# Fitting a minibinder to MrpE

MrpE is the putative subunit E of a sodium/proton antiporter from Actinomycetes. The sequence used here may be just one domain of it.

Target sequence: MRRLRQLWYAVIYLVWLAWQVPVQSMKLARDVLTPGLEVAPSIIEFPLRARSTFETAAIESSITITPGTLTLGIAEATPDHPRSLFVHFLYAHTHEGAIAELEAMETRLLRATRGCSEEGIEES

The site combines a largely greasy surface of helices with neighbouring loops and short strands. A 75-residue minibinder lies against it with two helices.

Starting binder: QHEIIFVTIIQPFLSFIEIIAMFKLFVKEIEAEEEDEEEEEEIEKLLKYLKSLNSINKFVQFIQIILVYDYKYNQ

All structures and effects here come from computational prediction, not measurement, and may not reflect real binding. Each variant is compared with the working design, the best one so far. Swaps are always in the binder, and target residues are identified as such.

## Along the target's helices

Problem: Is binding lost with asparagine in place of Glu18, glutamine in place of Asn54 and glutamate in place of Tyr69?

Solution: Yes, predicted binding declines. Hydrogen bonds disappear from position 18 to target Ser61, from 54 to target Thr64 and from 69 to target His88. Gln54 bonds to Ser61 instead, apparently too little compensation.

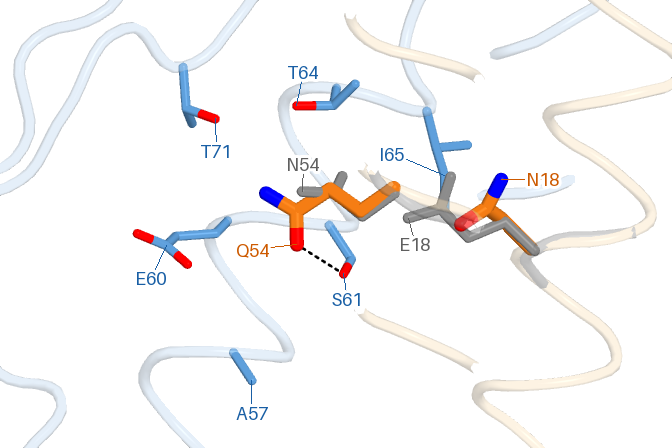
Gln54 and Asn18 near target Glu60, Ser61, Thr64 and Ile65, with old side chains gray, new ones orange and target residues blue. The close-ups each come from a single predicted structure, whose polar contacts are dashed; the text follows the consensus of the predictions, so the two can differ.

Problem: Should we expect aspartate in place of Phe16, leucine in place of Glu33 and arginine in place of Lys72 to boost binding?

Solution: No, expect a steep decline. The variant cannot be placed reliably on the target, so its contacts are unknown. Phe16 normally covers target Ala18 and Val21, a greasy patch that plausibly resists a charge, and leucine cannot reproduce Glu33's salt bridge to target Arg3.

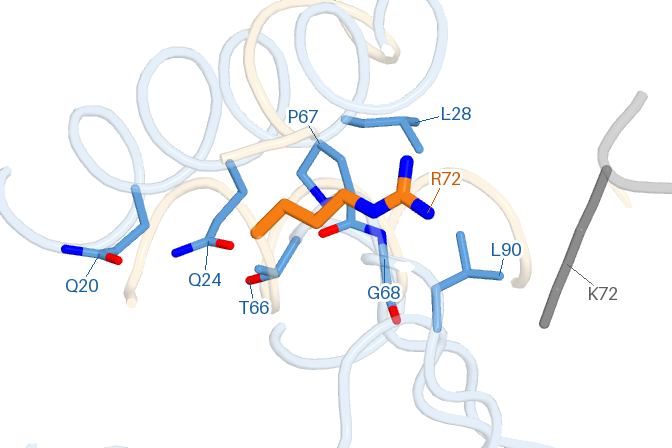
Arg72, with the variant overlaid on the earlier design's pose, near target Gln24, Leu28, Pro67 and Leu90.

Problem: Were the binder to carry tyrosine in place of Thr8, threonine in place of Met22 and serine in place of Phe23, how would it fare?

Solution: Likely far worse than the working design. Met22 lies against target Leu14, Ala58 and Ser61, whereas threonine only grazes that surface. Ser23 still meets Leu14, but with much less bulk. Tyr8 gains contact with target Leu28 and Ala29, which seems not to offset the thinner hydrophobic cover.

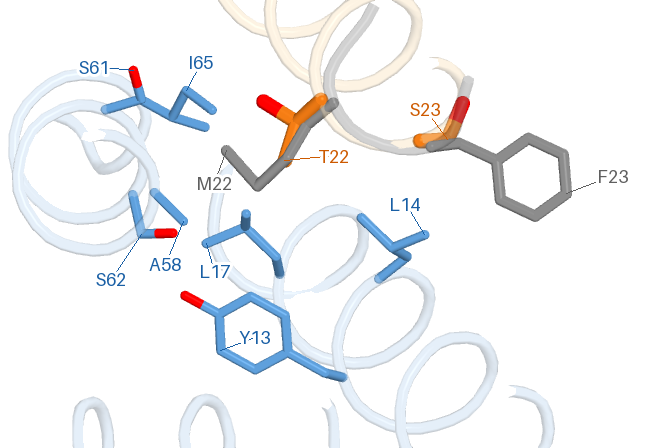
Thr22 and Ser23 near target Leu14, Leu17, Ala58 and Ser61.

## Around the target's Thr64 to Leu70 stretch

Problem: How is the thermodynamic favourability of binding affected by leucine in place of Ser15 and threonine in place of Gln61?

Solution: It is predicted to go down. Leu15 still touches target Val21 and Ile65 but loses serine's hydrogen bond to the Ile65 backbone. Thr61 trades glutamine's bonds to the backbone of target Thr64, Thr66 and Thr69 for contact with target Leu70. Either loss could matter.

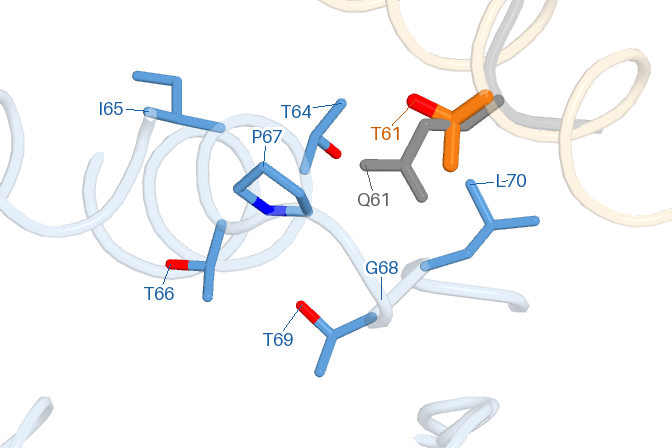
Thr61 beside target Thr64, Thr66, Thr69 and Leu70.

Problem: Is binding lost with threonine in place of Gln61 and methionine in place of Tyr71?

Solution: No, it is predicted to hold. Thr61 makes the same trade, and Met71 takes over tyrosine's contact with target Val32. Glutamine's bonds therefore look dispensable here, which shifts suspicion for the previous decline toward Leu15.

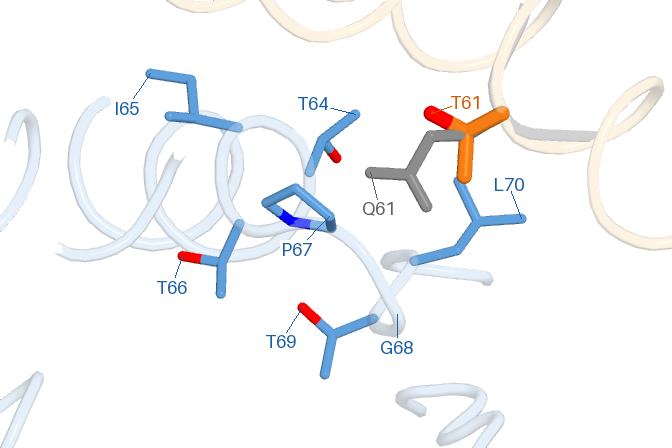
Thr61 beside target Thr64, Gly68, Thr69 and Leu70.

Problem: Should we expect a boost from alanine in place of Met22, aspartate in place of Glu33 and glutamate in place of Leu47?

Solution: No, expect much weaker binding. Ala22 scarcely reaches target Leu14, Asp33 loses the salt bridge to target Arg3, and Glu47 finds no lasting partner. Shortening position 22 again accompanies a large drop, though it has company both times.

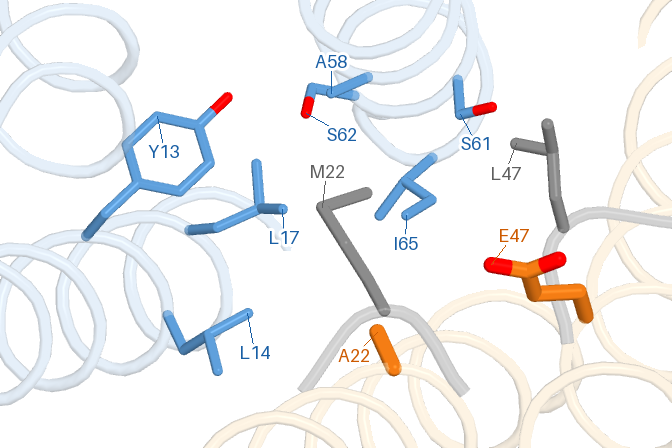
Ala22 and Glu47, shown with target Leu14, Ala58 and Ser61.

Problem: How would a binder with methionine in place of Ile65 and glutamate in place of Tyr69 fare?

Solution: Likely better, and this variant becomes the working design. Met65 keeps contact with target Leu70 and His88 and extends to target Gly68 and Thr69, perhaps because an unbranched chain follows the surface more easily. Glu69 stays against target Pro41 and Leu90 and, unlike in the first variant, bonds to His88. The two swaps cannot be credited separately.

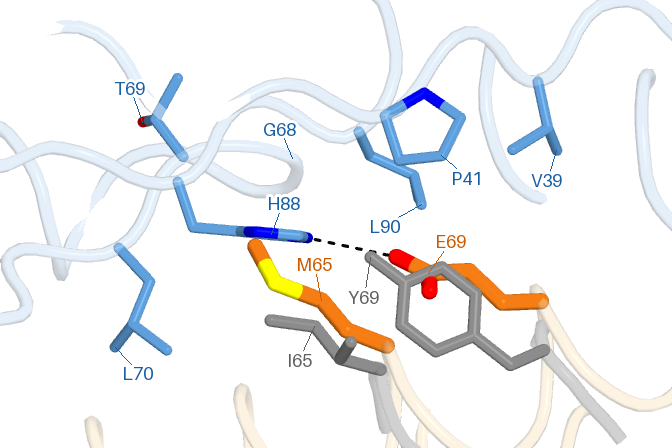
Met65 and Glu69 among target Pro41, Gly68, Leu70, His88 and Leu90.

Problem: What happens to the favourability of binding with histidine in place of both Gln11 and Asn54?

Solution: It is essentially unchanged in the prediction. His11 bonds to the backbone of target Thr64, and His54 bonds to target Glu60, Thr64 and Thr71. However, binder Gln61 loses a bond to target Gly68. New hydrogen bonds need not pay, since polar groups must shed water to form them.

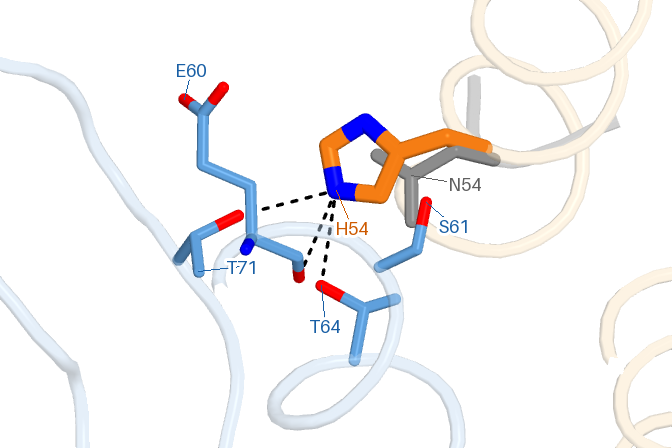
His54 near target Glu60, Ser61, Thr64 and Thr71.

## The Phe54 pocket and nearby Ser61 on the target

Problem: Is binding lost with tryptophan in place of Gln1 and tyrosine in place of Phe26?

Solution: Yes, predicted binding falls sharply. Phe26 fills a pocket lined by target Ala10, Leu14, Phe54, Leu109, Ala112 and Thr113. Tyrosine bonds to the backbone of target Gln6 and Ala112 but leaves Leu14 and Leu109, suggesting that its hydroxyl pulls the ring out of position. Trp1, newly against target Leu33, may also contribute.

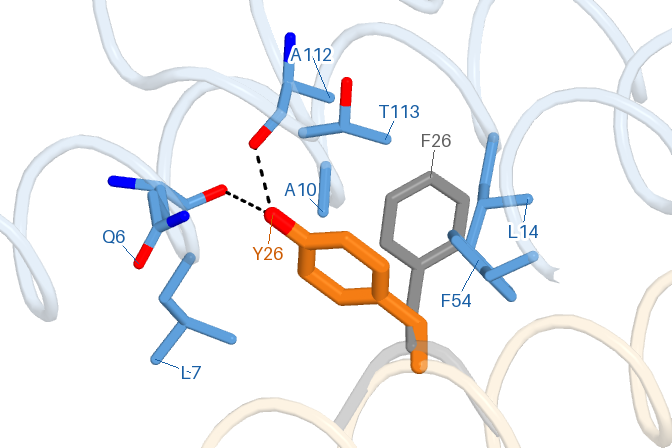
Tyr26 among target Gln6, Ala10, Leu14, Phe54 and Ala112.

Problem: Should we expect methionine in place of Phe26 and phenylalanine in place of Tyr73 to strengthen binding?

Solution: No, expect little change. Met26 gives up target Leu109, Ala112 and Thr113 but retains target Ala10, Leu14 and Phe54, which may be the essential part of the pocket. Phe73 adds target Val39 to its contacts with target Leu37 and Pro41.

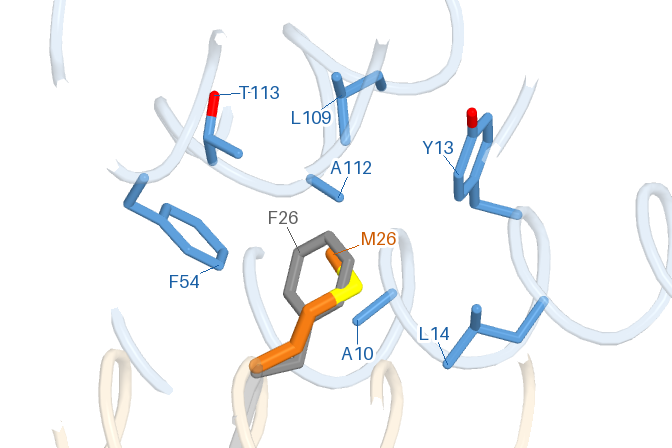
Met26 beside target Ala10, Leu14, Phe54 and Leu109.

Problem: Were the binder to carry leucine in place of Glu18 and asparagine in place of Glu31, how would it compare?

Solution: Likely much worse. Leu18 still meets target Ile65 but cannot hydrogen-bond to target Ser61. Position 31 only brushes target Arg3 before and after. The lost bond is the likelier cause, especially as it also vanishes with Asn18.

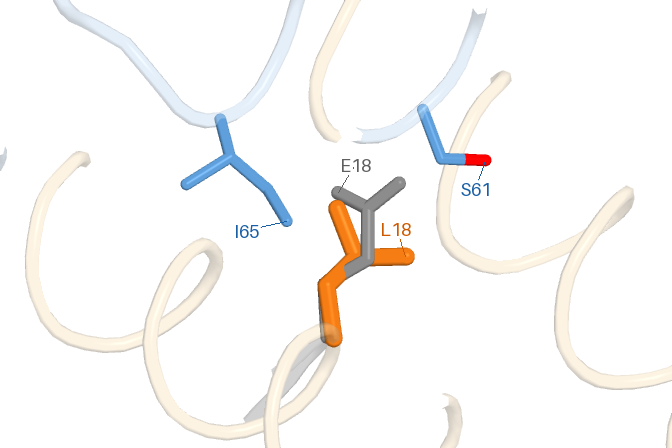
Leu18 beside target Ser61 and Ile65.

Problem: How does the favourability of binding respond to leucine in place of Ile19 and glutamine in place of both Phe26 and Glu29?

Solution: It is expected to go down. Leu19 preserves isoleucine's contacts, and Gln29 stays on target Phe54. Gln26 keeps only target Ala10 and Phe54, and both it and binder Met22 lose target Leu14. A polar amide probably suits this greasy pocket poorly.

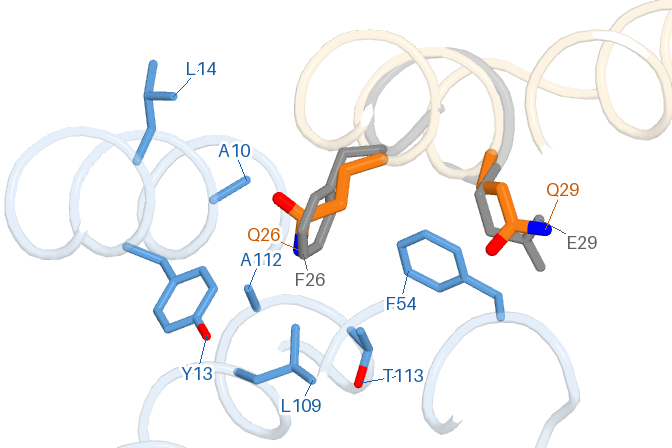
Gln26 and Gln29 near target Ala10, Leu14 and Phe54.

Problem: Is binding lost with methionine in place of Phe26, valine in place of Glu29 and phenylalanine in place of Tyr73?

Solution: No, it is preserved in the prediction. Met26 and Phe73 repeat their earlier contacts, and Val29 rests on target Phe54 as glutamate does. Valine is the only difference from that earlier pair, so position 29 appears not to need its charge.

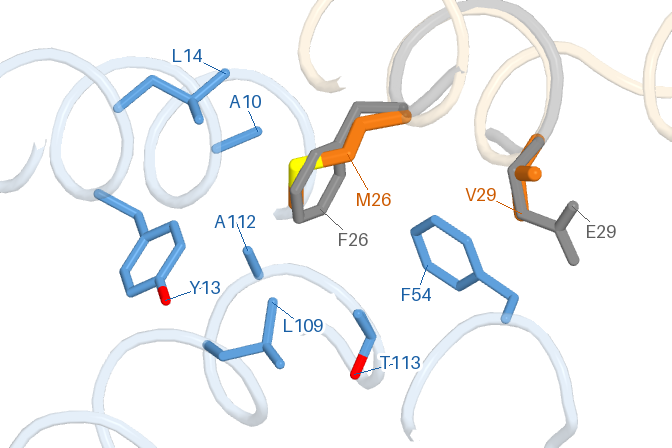
Met26 and Val29 near target Ala10, Leu14 and Phe54.

## Along the binder's first helix

Problem: Should we expect isoleucine in place of Thr8 and leucine in place of Phe23 to boost binding?

Solution: Yes, a boost is likely, and both swaps enter the working design. Thr8 only skims the target, whereas Ile8 settles against target Leu28 and Ala29. Leu23 maintains the contact with target Leu14. The added greasy contact is a plausible explanation, although Ile8 is not tested alone.

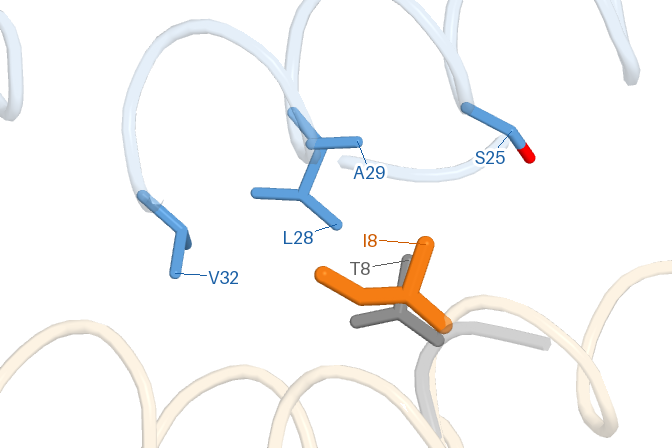
Ile8 near target Ser25, Leu28, Ala29 and Val32.

Problem: How would the binder fare with alanine in place of Pro12, leucine in place of Glu31 and glutamine in place of Lys51?

Solution: Likely better, so all three are carried forward. Ala12 actually has less contact with target Val21, Leu31 bonds through its backbone to target Arg3, and Gln51 stays peripheral. Removing a proline may let the helix sit more regularly, which would fit new contacts from binder Ile5, Ile8 and Gln11.

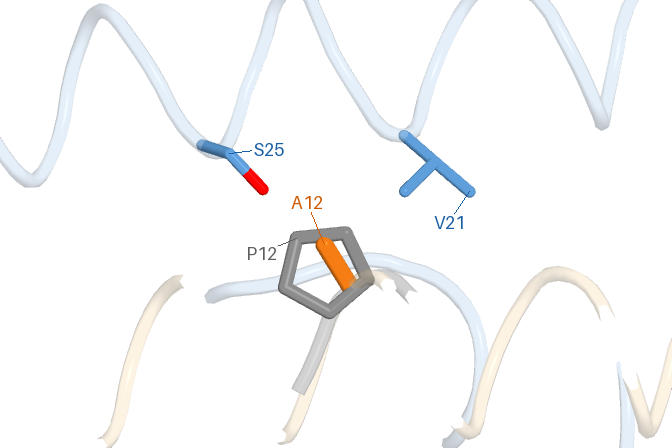
Ala12 near target Val21 and Ser25.

## The target's Leu14 and its surroundings

Problem: How is the favourability of binding affected by histidine in place of Gln11 and methionine in place of Phe26?

Solution: No clear shift is predicted. His11 keeps the bond to the backbone of target Thr64, trading the one to target Ile65 for contact with Ile65 and target Pro67. Met26 again holds target Ala10, Leu14 and Phe54, which seems sufficient.

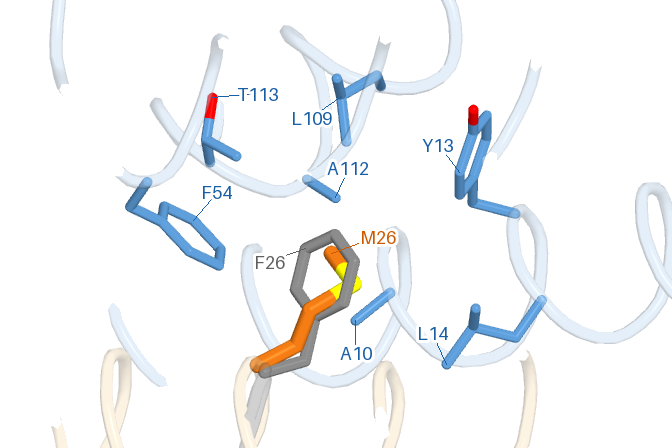
Met26 among target Ala10, Tyr13, Leu14 and Phe54.

Problem: Is binding lost with leucine in place of Met22, methionine in place of Phe26 and histidine in place of Asn54?

Solution: No, predicted binding stays level. Leu22 exchanges target Leu17 and Ser61 for target Ala58, while both it and Met26 cover target Leu14. His54 retains the bond to target Thr64. Unlike alanine or threonine, leucine seems large enough for position 22.

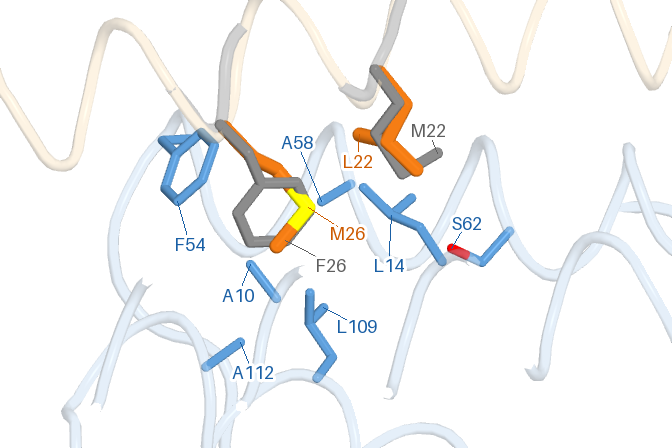
Met26 and Leu22 near target Leu14, Phe54 and Ala58.

Problem: Should we expect a gain from tryptophan in place of Phe26, methionine in place of Glu29 and glutamine in place of Glu33?

Solution: No, expect about the same binding. Trp26 meets the same pocket residues as phenylalanine, and Met29 stays on target Phe54. Position 33 is only loosely near target Arg3 with either side chain. The pocket apparently accepts a larger ring without rewarding it.

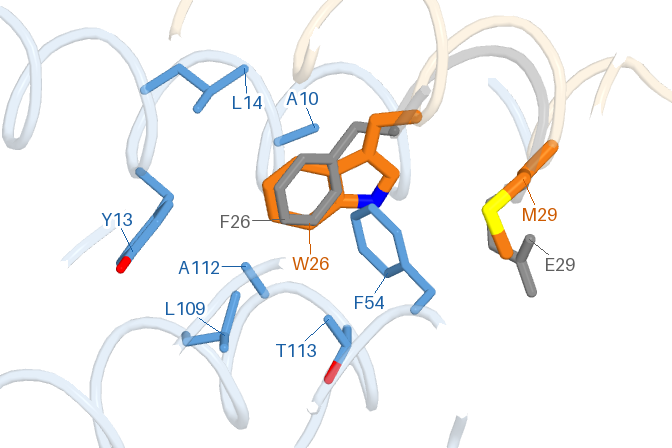
Trp26 and Met29 near target Tyr13, Leu14, Phe54 and Leu109.

## The whole interface

The best design carries Ile8, Ala12, Leu23, Leu31, Gln51, Met65 and Glu69. It is predicted to bind far better than the starting design, with a confidently modelled interface.

Final binder: QHEIIFVIIIQAFLSFIEIIAMLKLFVKEILAEEEDEEEEEEIEKLLKYLQSLNSINKFVQFIQMILVEDYKYNQ

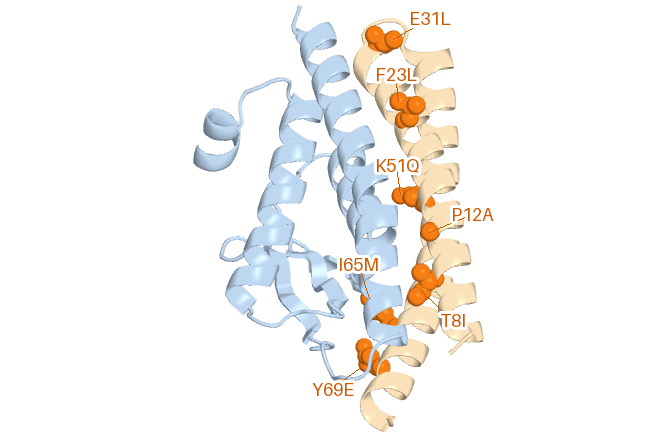
The final complex, with the target pale blue, the binder pale orange and side chains that differ from the start as orange spheres.

The predictions favor a continuous hydrophobic face on the binder's first helix: isoleucine at 8 against target Leu28 and Ala29, phenylalanine at 16 over target Val21, and sizeable greasy side chains at 22 and 23 around target Leu14. Position 26 suits phenylalanine, methionine or tryptophan, all of which keep target Ala10, Leu14 and Phe54 covered. Alanine looks preferable to proline at 12.

They also favor keeping binder Ser15 bonded to the backbone of target Ile65, and binder Glu18 to target Ser61. On the second helix, they support Met65 across target Gly68 to Leu70, together with Glu69 bonded to target His88. Binder positions 11, 29 and 61 appear more forgiving.

Since the swaps come in groups, the cautions are inferences. The predictions argue against a charge at 16, small residues at 22, tyrosine or glutamine at 26, and leucine at the hydrogen-bonding positions 15 and 18.